The starting design was an antibody Fv modelled against a bacterial DUF190 domain-containing protein, with both variable domains resting on a largely helical face of the target.

Target sequence: MAIKATFFLPQRDNDGRDLTSEINAVQEECFVAFGGWTLMGYFKGVWRMESGVRQTDVSAVYMVILEEVDLPLLEAILKRFKAKTTQEAIFLEVVQNVDIRFL

Starting design: VH: EVQLVESGGGLVQPGGSLRLSCAASGFTSGSLYAHWVRQAPGKGLEWIGEIILITLSINVHEKFKDRFTISVDKAKNSAYLQMNSLRAEDTAVYYCTREFIDRKNGRWPVVWGQGTLVTVSS VL: DIQLTQSPSSLSASVGDRVTITCRASESGSEDISNSIQWYQQKPGKAPKLLIYADDNLASGVPSRFSGSGSGTDFTLTISSLQPEDFATYYCQQLTGTYTFGQGTKLEIK

All structures and binding outcomes described here were computed, not measured. Numbering runs sequentially along each chain. Binder residues are labelled VH or VL, and unlabelled residues belong to the target.

The binder met the target's basic side chains with acids: VH Glu99 paired with Arg80, VH Glu50 with Lys84, and VL Asp55 and VL Asp56 with Lys79. In CDR-H3, VH Ile101 and VH Trp108 covered a nonpolar patch formed by Val32, Ala33, Leu73, Ala76 and Ile77.

The first candidate changed VL serine 36 to aspartate and VL threonine 96 to serine, which produced tighter predicted binding. In CDR-L1, the serine had only grazed Lys79 and Ala83, whereas the aspartate formed a salt bridge with Arg80, although VL Gln38 lost its hydrogen bond to that arginine. VL position 96, in CDR-L3, stayed peripheral. An added acid plausibly suited this basic surface, but neither mutation was tested alone. Both entered the baseline, the best design so far.

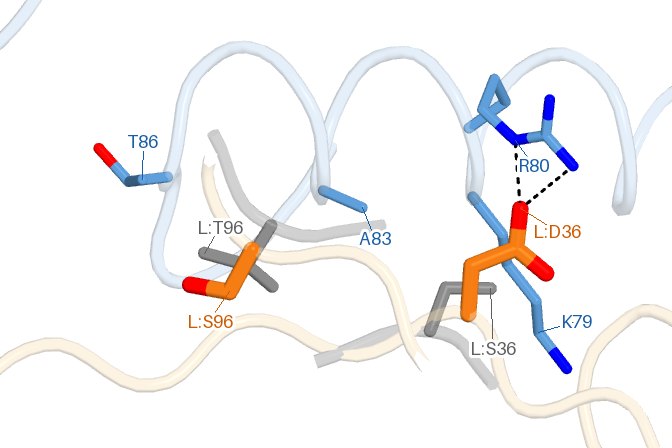
VL serine 36 to aspartate and VL threonine 96 to serine, with old side chains gray, new ones orange, and target Lys79, Arg80, Ala83 and Thr86 blue. Dashes in these pictures mark polar contacts in a single prediction; the discussion ignores those that don't recur across predictions.

Upon mutation of VH tyrosine 33 to valine and VH glutamate 50 to glutamine, the complex was predicted to form far less readily. The CDR-H1 tyrosine had hydrogen-bonded to Glu29 and lain against Arg80 and Lys84, while the CDR-H2 glutamate had paired with Lys84. The candidate could not be placed reliably, so the lost ring, the lost charge or both may have been responsible. The baseline stood.

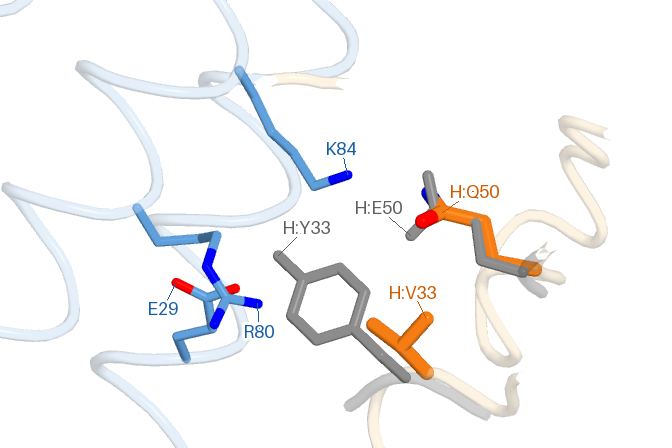
VH tyrosine 33 to valine and VH glutamate 50 to glutamine, overlaid on the earlier pose beside Glu29, Arg80 and Lys84.

Changing VH glycine 106 to serine left the Fv a stronger predicted binder. This CDR-H3 glycine had merely brushed Asp70 and Leu73. Serine settled against Asp70 and hydrogen-bonded to it and to the backbone of Val69, suggesting that a small hydroxyl could reach polar groups that glycine left unused. The mutation was kept.

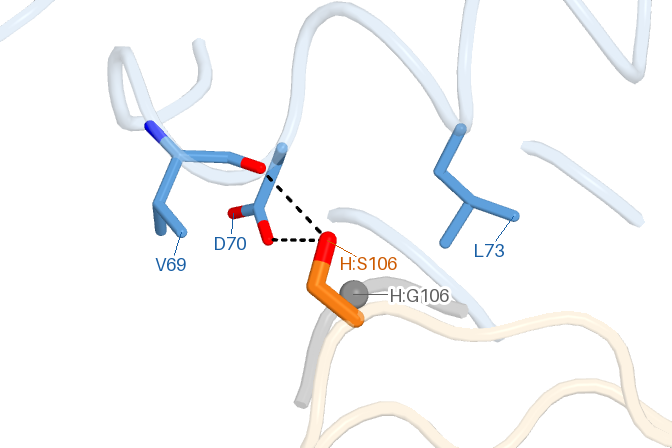
VH glycine 106 to serine, with Val69, Asp70 and Leu73.

Judged against the baseline, VL leucine 95 to tryptophan conferred greatly diminished predicted binding. The CDR-L3 leucine had rested against Arg80, at the heart of the interface. With tryptophan no dependable arrangement emerged, perhaps because the indole was too large for the space, and leucine was retained.

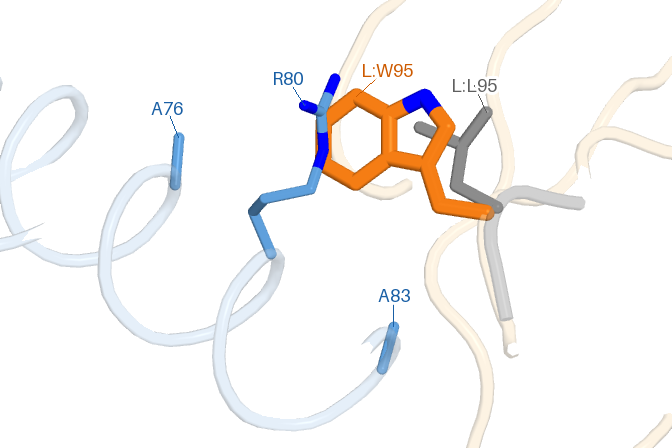
VL leucine 95 to tryptophan, with Ala76, Arg80 and Ala83.

What VH asparagine 105 to glycine produced was far weaker predicted binding. The asparagine had no persistent contact with the target and the candidate had no well-defined placement, so contacts did not explain the result. Glycine may have made CDR-H3 too flexible. The mutation was dropped.

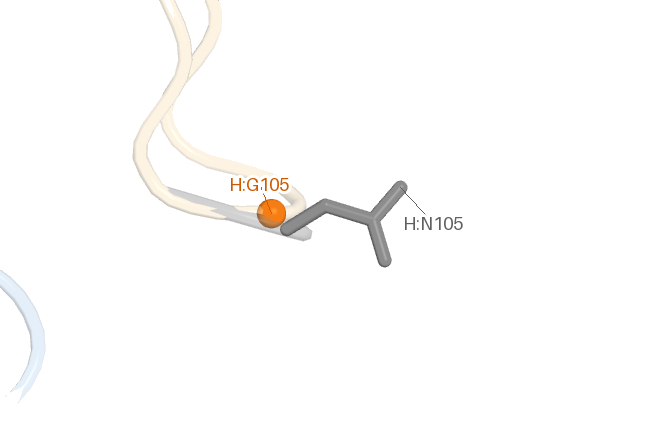
VH asparagine 105 to glycine, with no target residue near enough to draw.

After mutation of VL serine 34 to threonine and VL tyrosine 99 to phenylalanine, the modelled complex formed much less readily. Threonine gave up the serine's contact with Ala83, and phenylalanine, lacking a hydroxyl, lost the hydrogen bond to Lys84. Elsewhere, VH Thr55 gained a hydrogen bond to Ser21, but VH Ile101 left Leu73 and VH Ser106 released Val69. Either mutation could have done the damage, and neither was kept.

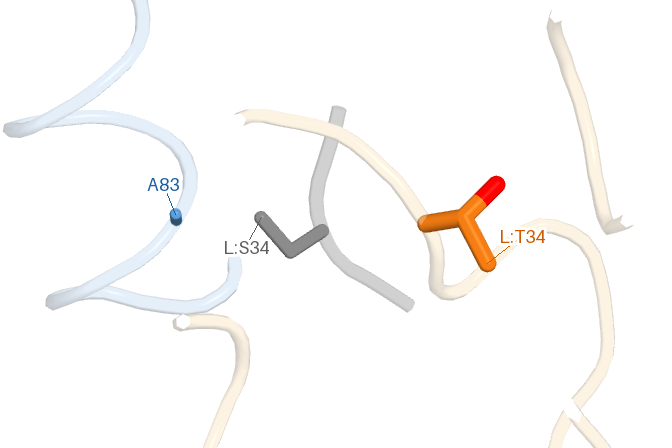
VL serine 34 to threonine, with Ala83.

Together, VH tryptophan 108 to arginine, VH proline 109 to asparagine and VL glycine 97 to lysine made the Fv a stronger predicted binder. Tryptophan had spread across Leu73, Ala76, Ile77 and Arg80. Arginine kept the contact with Ala76 and added a hydrogen bond to its backbone, despite lying near the like charge of Arg80. VH position 109 made no lasting contact before or after. In CDR-L3, lysine reached Thr86, where glycine had only skimmed Ala83. The new contacts or a change in loop shape may have outweighed the lost aromatic packing, but the credit could not be divided. All three joined the baseline.

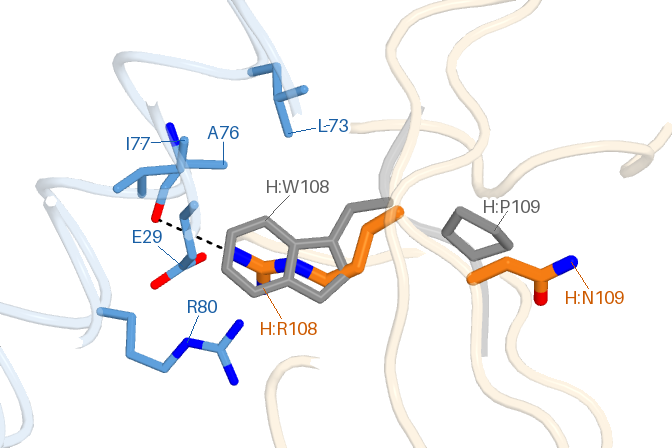
VH tryptophan 108 to arginine and VH proline 109 to asparagine, with Glu29, Leu73, Ala76, Ile77 and Arg80.

Relative to this baseline, VH glutamate 50 to arginine, VL tyrosine 53 to leucine and VL serine 96 to aspartate sharply diminished predicted binding. The glutamate had paired with Lys84, the framework tyrosine had covered Ala76, and the serine had sat at the margin by Ala83 and Lys84. Repulsion between the new arginine and Lys84 was a reasonable suspect, though without a credible model of the complex the cause remained open. All three were discarded.

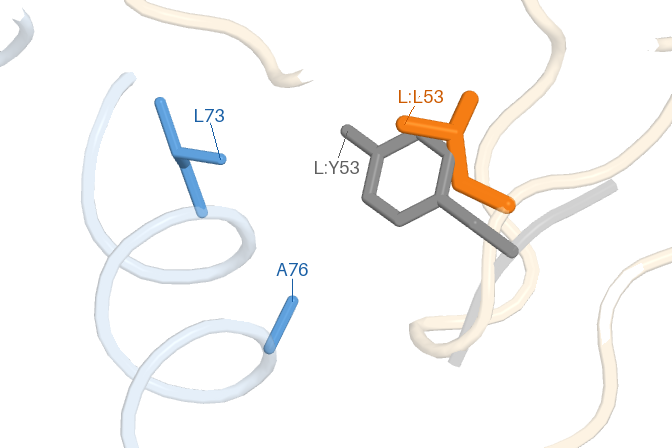
VL tyrosine 53 to leucine, superimposed on the earlier pose beside Leu73 and Ala76.

Tried again on the updated baseline, VH asparagine 105 to glycine produced weaker predicted binding. Neither residue engaged the target steadily, yet VH Ser106 lost its packing against Asp70 and VH Arg108 its hydrogen bond to Ala76. Both attempts were consistent with asparagine supporting the loop that presents those neighbours, and it stayed.

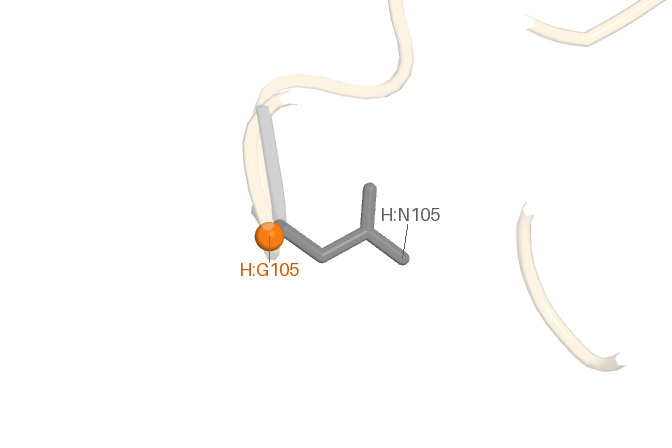
VH asparagine 105 to glycine, with no target residue within drawing range.

Upon mutation of VH arginine 107 to glutamine, the complex was predicted to form about as readily. Both side chains only grazed Leu73, so the charge at this CDR-H3 position appeared to matter little. VL Lys97 lost its contact with Thr86 at no evident cost. The baseline was unchanged.

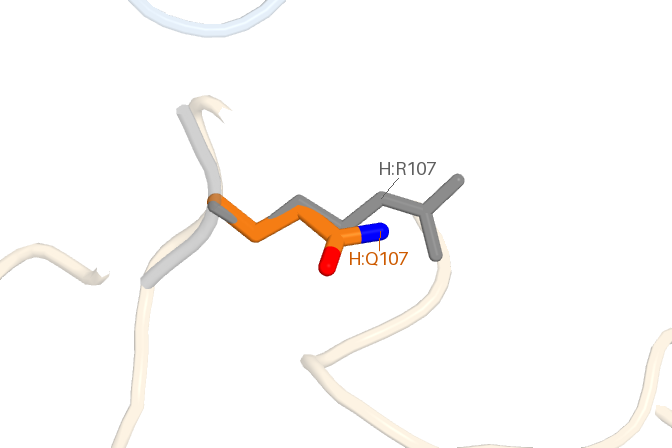
VH arginine 107 to glutamine, with no target residue close enough to show.

Changing VH isoleucine 52 to leucine and VL aspartate 32 to asparagine left a roughly equal predicted binder. In CDR-H2, leucine lay against Ala25 where isoleucine had met Ser21, and the CDR-L1 asparagine came just within reach of Thr86. VH Tyr33 lost its hold on Glu29, while VL Tyr99 gained packing against Lys84. These exchanges seemed minor or balanced, and the pair was not adopted.

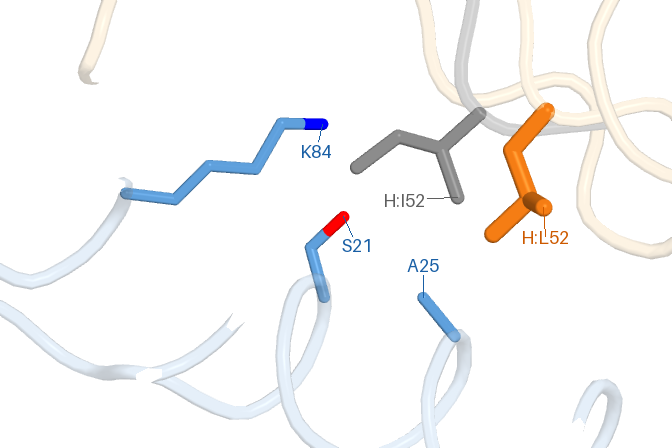
VH isoleucine 52 to leucine, with Ser21, Ala25 and Lys84.

Compared with the baseline, VH serine 29 to aspartate and VH isoleucine 54 to valine conferred essentially no change in predicted binding. VH position 29 remained uninvolved, and the shorter valine in CDR-H2 still reached Asn24 and Glu28. Hydrogen bonds from VH Arg108 and VL Asp36 to the target backbone lapsed without apparent penalty. Neither mutation was carried forward.

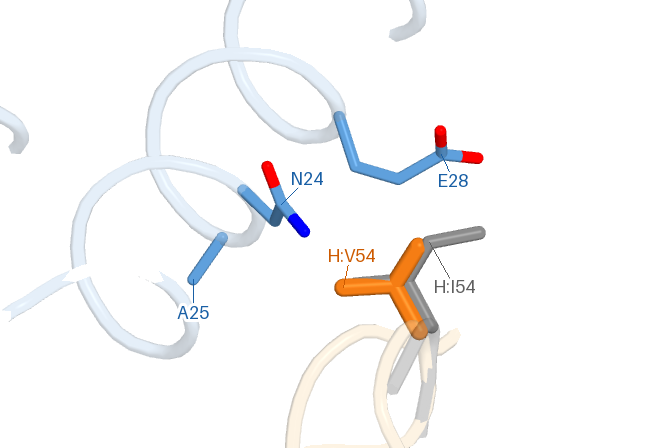
VH isoleucine 54 to valine, with Asn24, Ala25 and Glu28.

The combination of VH arginine 103 to threonine and VH arginine 108 to asparagine gave weaker predicted binding. Threonine still touched Val32 but no longer hydrogen-bonded to its backbone. Asparagine lost Ala76 and scarcely reached Leu73. The shorter side chains probably spanned the gap from CDR-H3 less well, although their effects were not separated. Both arginines stayed.

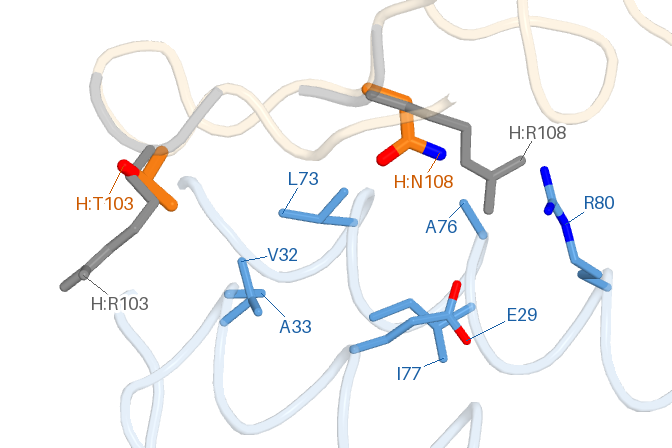
VH arginine 103 to threonine and VH arginine 108 to asparagine, with target residues including Val32, Leu73, Ala76 and Arg80.

With VH isoleucine 54 to valine and VH glutamate 99 to glutamine, the complex was expected to form far less readily. No reliable binding geometry emerged. The glutamate had sat near the like-charged Glu29 but formed a salt bridge with Arg80, which neutral glutamine cannot do. Because the valine had been tolerated earlier, suspicion fell on the lost charge. The baseline held.

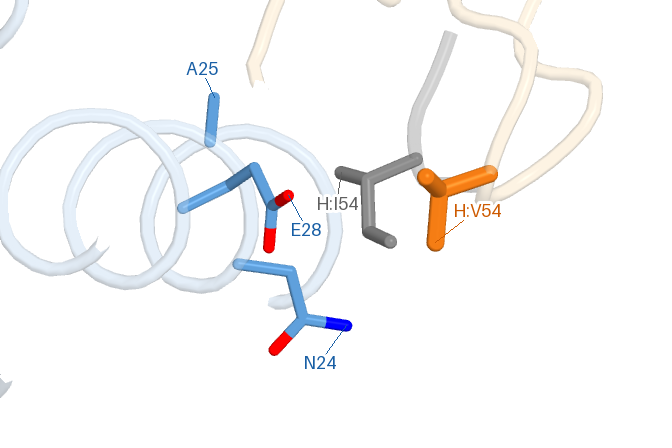
VH isoleucine 54 to valine, overlaid on the earlier pose beside Asn24, Ala25 and Glu28.

On its own, VH isoleucine 54 to valine left the Fv about as good a predicted binder. Valine again preserved the contacts with Asn24 and Glu28, so the extra carbon of isoleucine seemed dispensable. This pointed more firmly to VH Gln99 as the cause of the preceding loss. Isoleucine remained in the baseline.

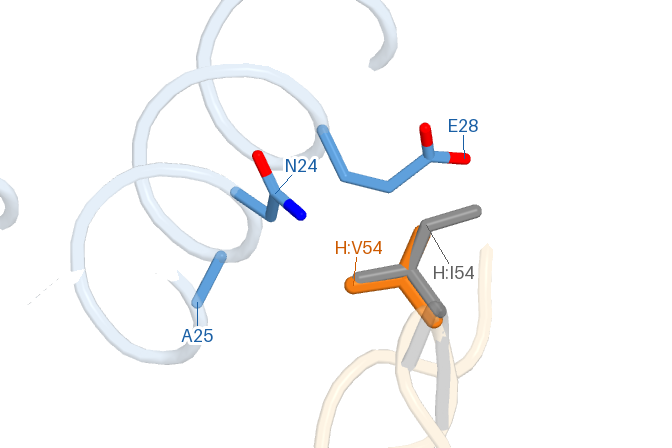
VH isoleucine 54 to valine, next to Asn24, Ala25 and Glu28.

Against the baseline, VH glutamate 99 to aspartate and VH arginine 103 to isoleucine brought no appreciable change in predicted binding. Aspartate kept the salt bridge with Arg80 and no longer crowded Glu29, suggesting that charge mattered more than length. Isoleucine still lay against Val32, without the backbone hydrogen bond, and VH Tyr33 traded Glu29 for Lys84. The pair was not retained.

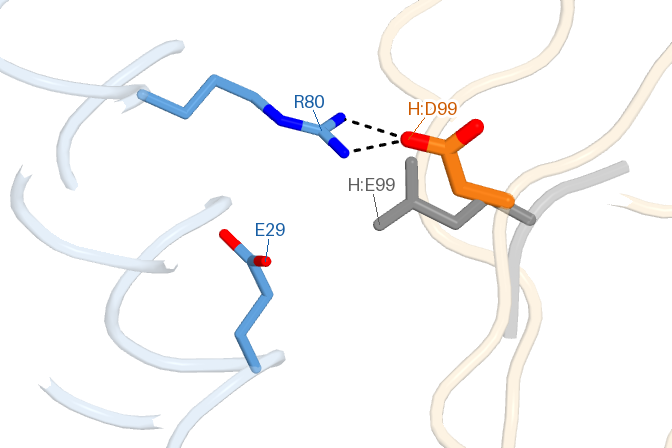
VH glutamate 99 to aspartate, with Glu29 and Arg80.

Mutating VH arginine 103 to tryptophan and VL serine 96 to glutamine produced far weaker predicted binding. Tryptophan lost the backbone hydrogen bond and, unlike threonine or isoleucine, hardly met Val32. Glutamine remained marginal, but its neighbour VL Lys97 left Thr86, and VL Asp36 lost its hydrogen bond to Arg80. Added bulk at either site may have unsettled the interface, and both mutations were rejected.

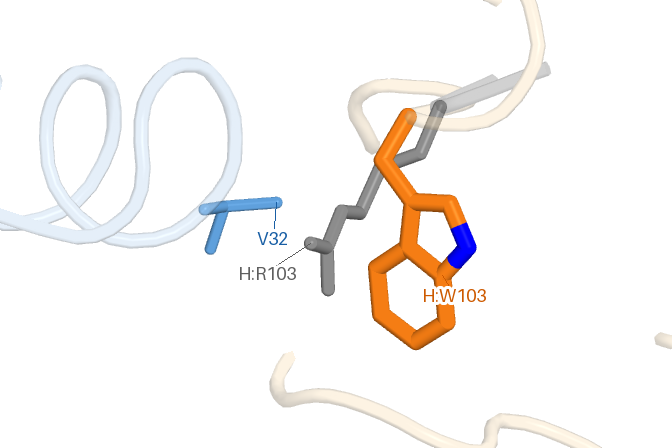
VH arginine 103 to tryptophan, with Val32.

Upon mutation of VH threonine 55 to lysine and VL alanine 54 to methionine, the modelled complex formed much less readily. The CDR-H2 threonine had hydrogen-bonded to Ser21 and touched Asn24. The CDR-L2 alanine had fitted against Ala76 while its backbone bonded to Lys79. Long side chains may not have fitted these close approaches, though the candidate's placement was too uncertain to tell. The baseline was kept.

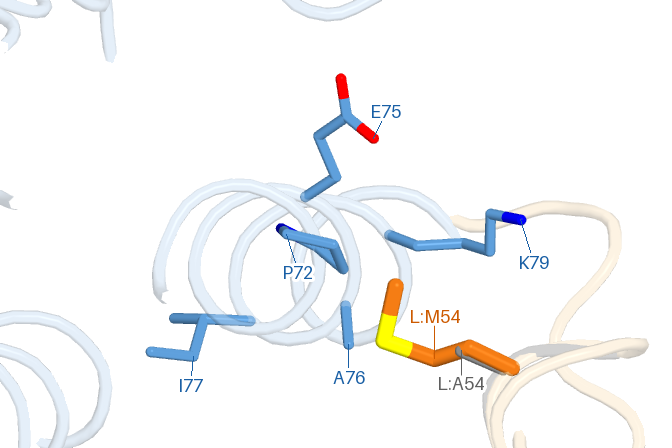
VL alanine 54 to methionine, superimposed on the earlier pose beside Pro72, Glu75, Ala76, Ile77 and Lys79.

The best design overall was therefore the seventh candidate, which carried VH Ser106, VH Arg108, VH Asn109, VL Asp36, VL Ser96 and VL Lys97. It was predicted to bind far better than the starting design, through a confidently modelled interface.

Final design: VH: EVQLVESGGGLVQPGGSLRLSCAASGFTSGSLYAHWVRQAPGKGLEWIGEIILITLSINVHEKFKDRFTISVDKAKNSAYLQMNSLRAEDTAVYYCTREFIDRKNSRRNVVWGQGTLVTVSS VL: DIQLTQSPSSLSASVGDRVTITCRASESGSEDISNDIQWYQQKPGKAPKLLIYADDNLASGVPSRFSGSGSGTDFTLTISSLQPEDFATYYCQQLSKTYTFGQGTKLEIK

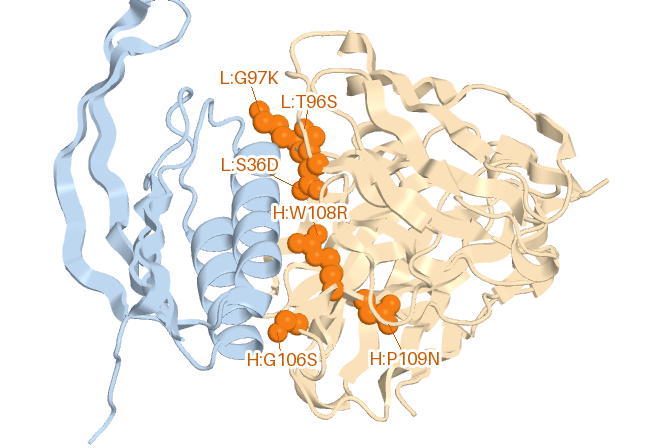
The whole final complex, with the target pale blue, the binder pale orange, and side chains that differ from the start as orange spheres.

For this target, the predictions favoured acids facing the basic helix: VH position 99 at Arg80, where glutamate or aspartate served, VH Glu50 at Lys84, and VL Asp55 at Lys79, with VL Asp36 lying against Lys79 and bonding to the Arg80 backbone. Around them, they favoured aliphatic packing from VH Ile101 and VH positions 52 and 54, a side chain at VH 103 able to rest on Val32, and a small hydroxyl at VH 106 for Asp70. VH Arg108 at Ala76 and VL Lys97 at Thr86 were favoured as a set with VH Asn109.

The predictions disfavoured neutralising VH 99, placing tryptophan at VL 95, and placing glycine at VH 105, even though that position made no steady contact. Less certainly, because the mutations came in groups, they also argued against removing the acid at VH 50, replacing the tyrosines at VH 33, VL 53 and VL 99, shortening VH Arg108, or adding bulk at VH 55, VH 103 and VL 54.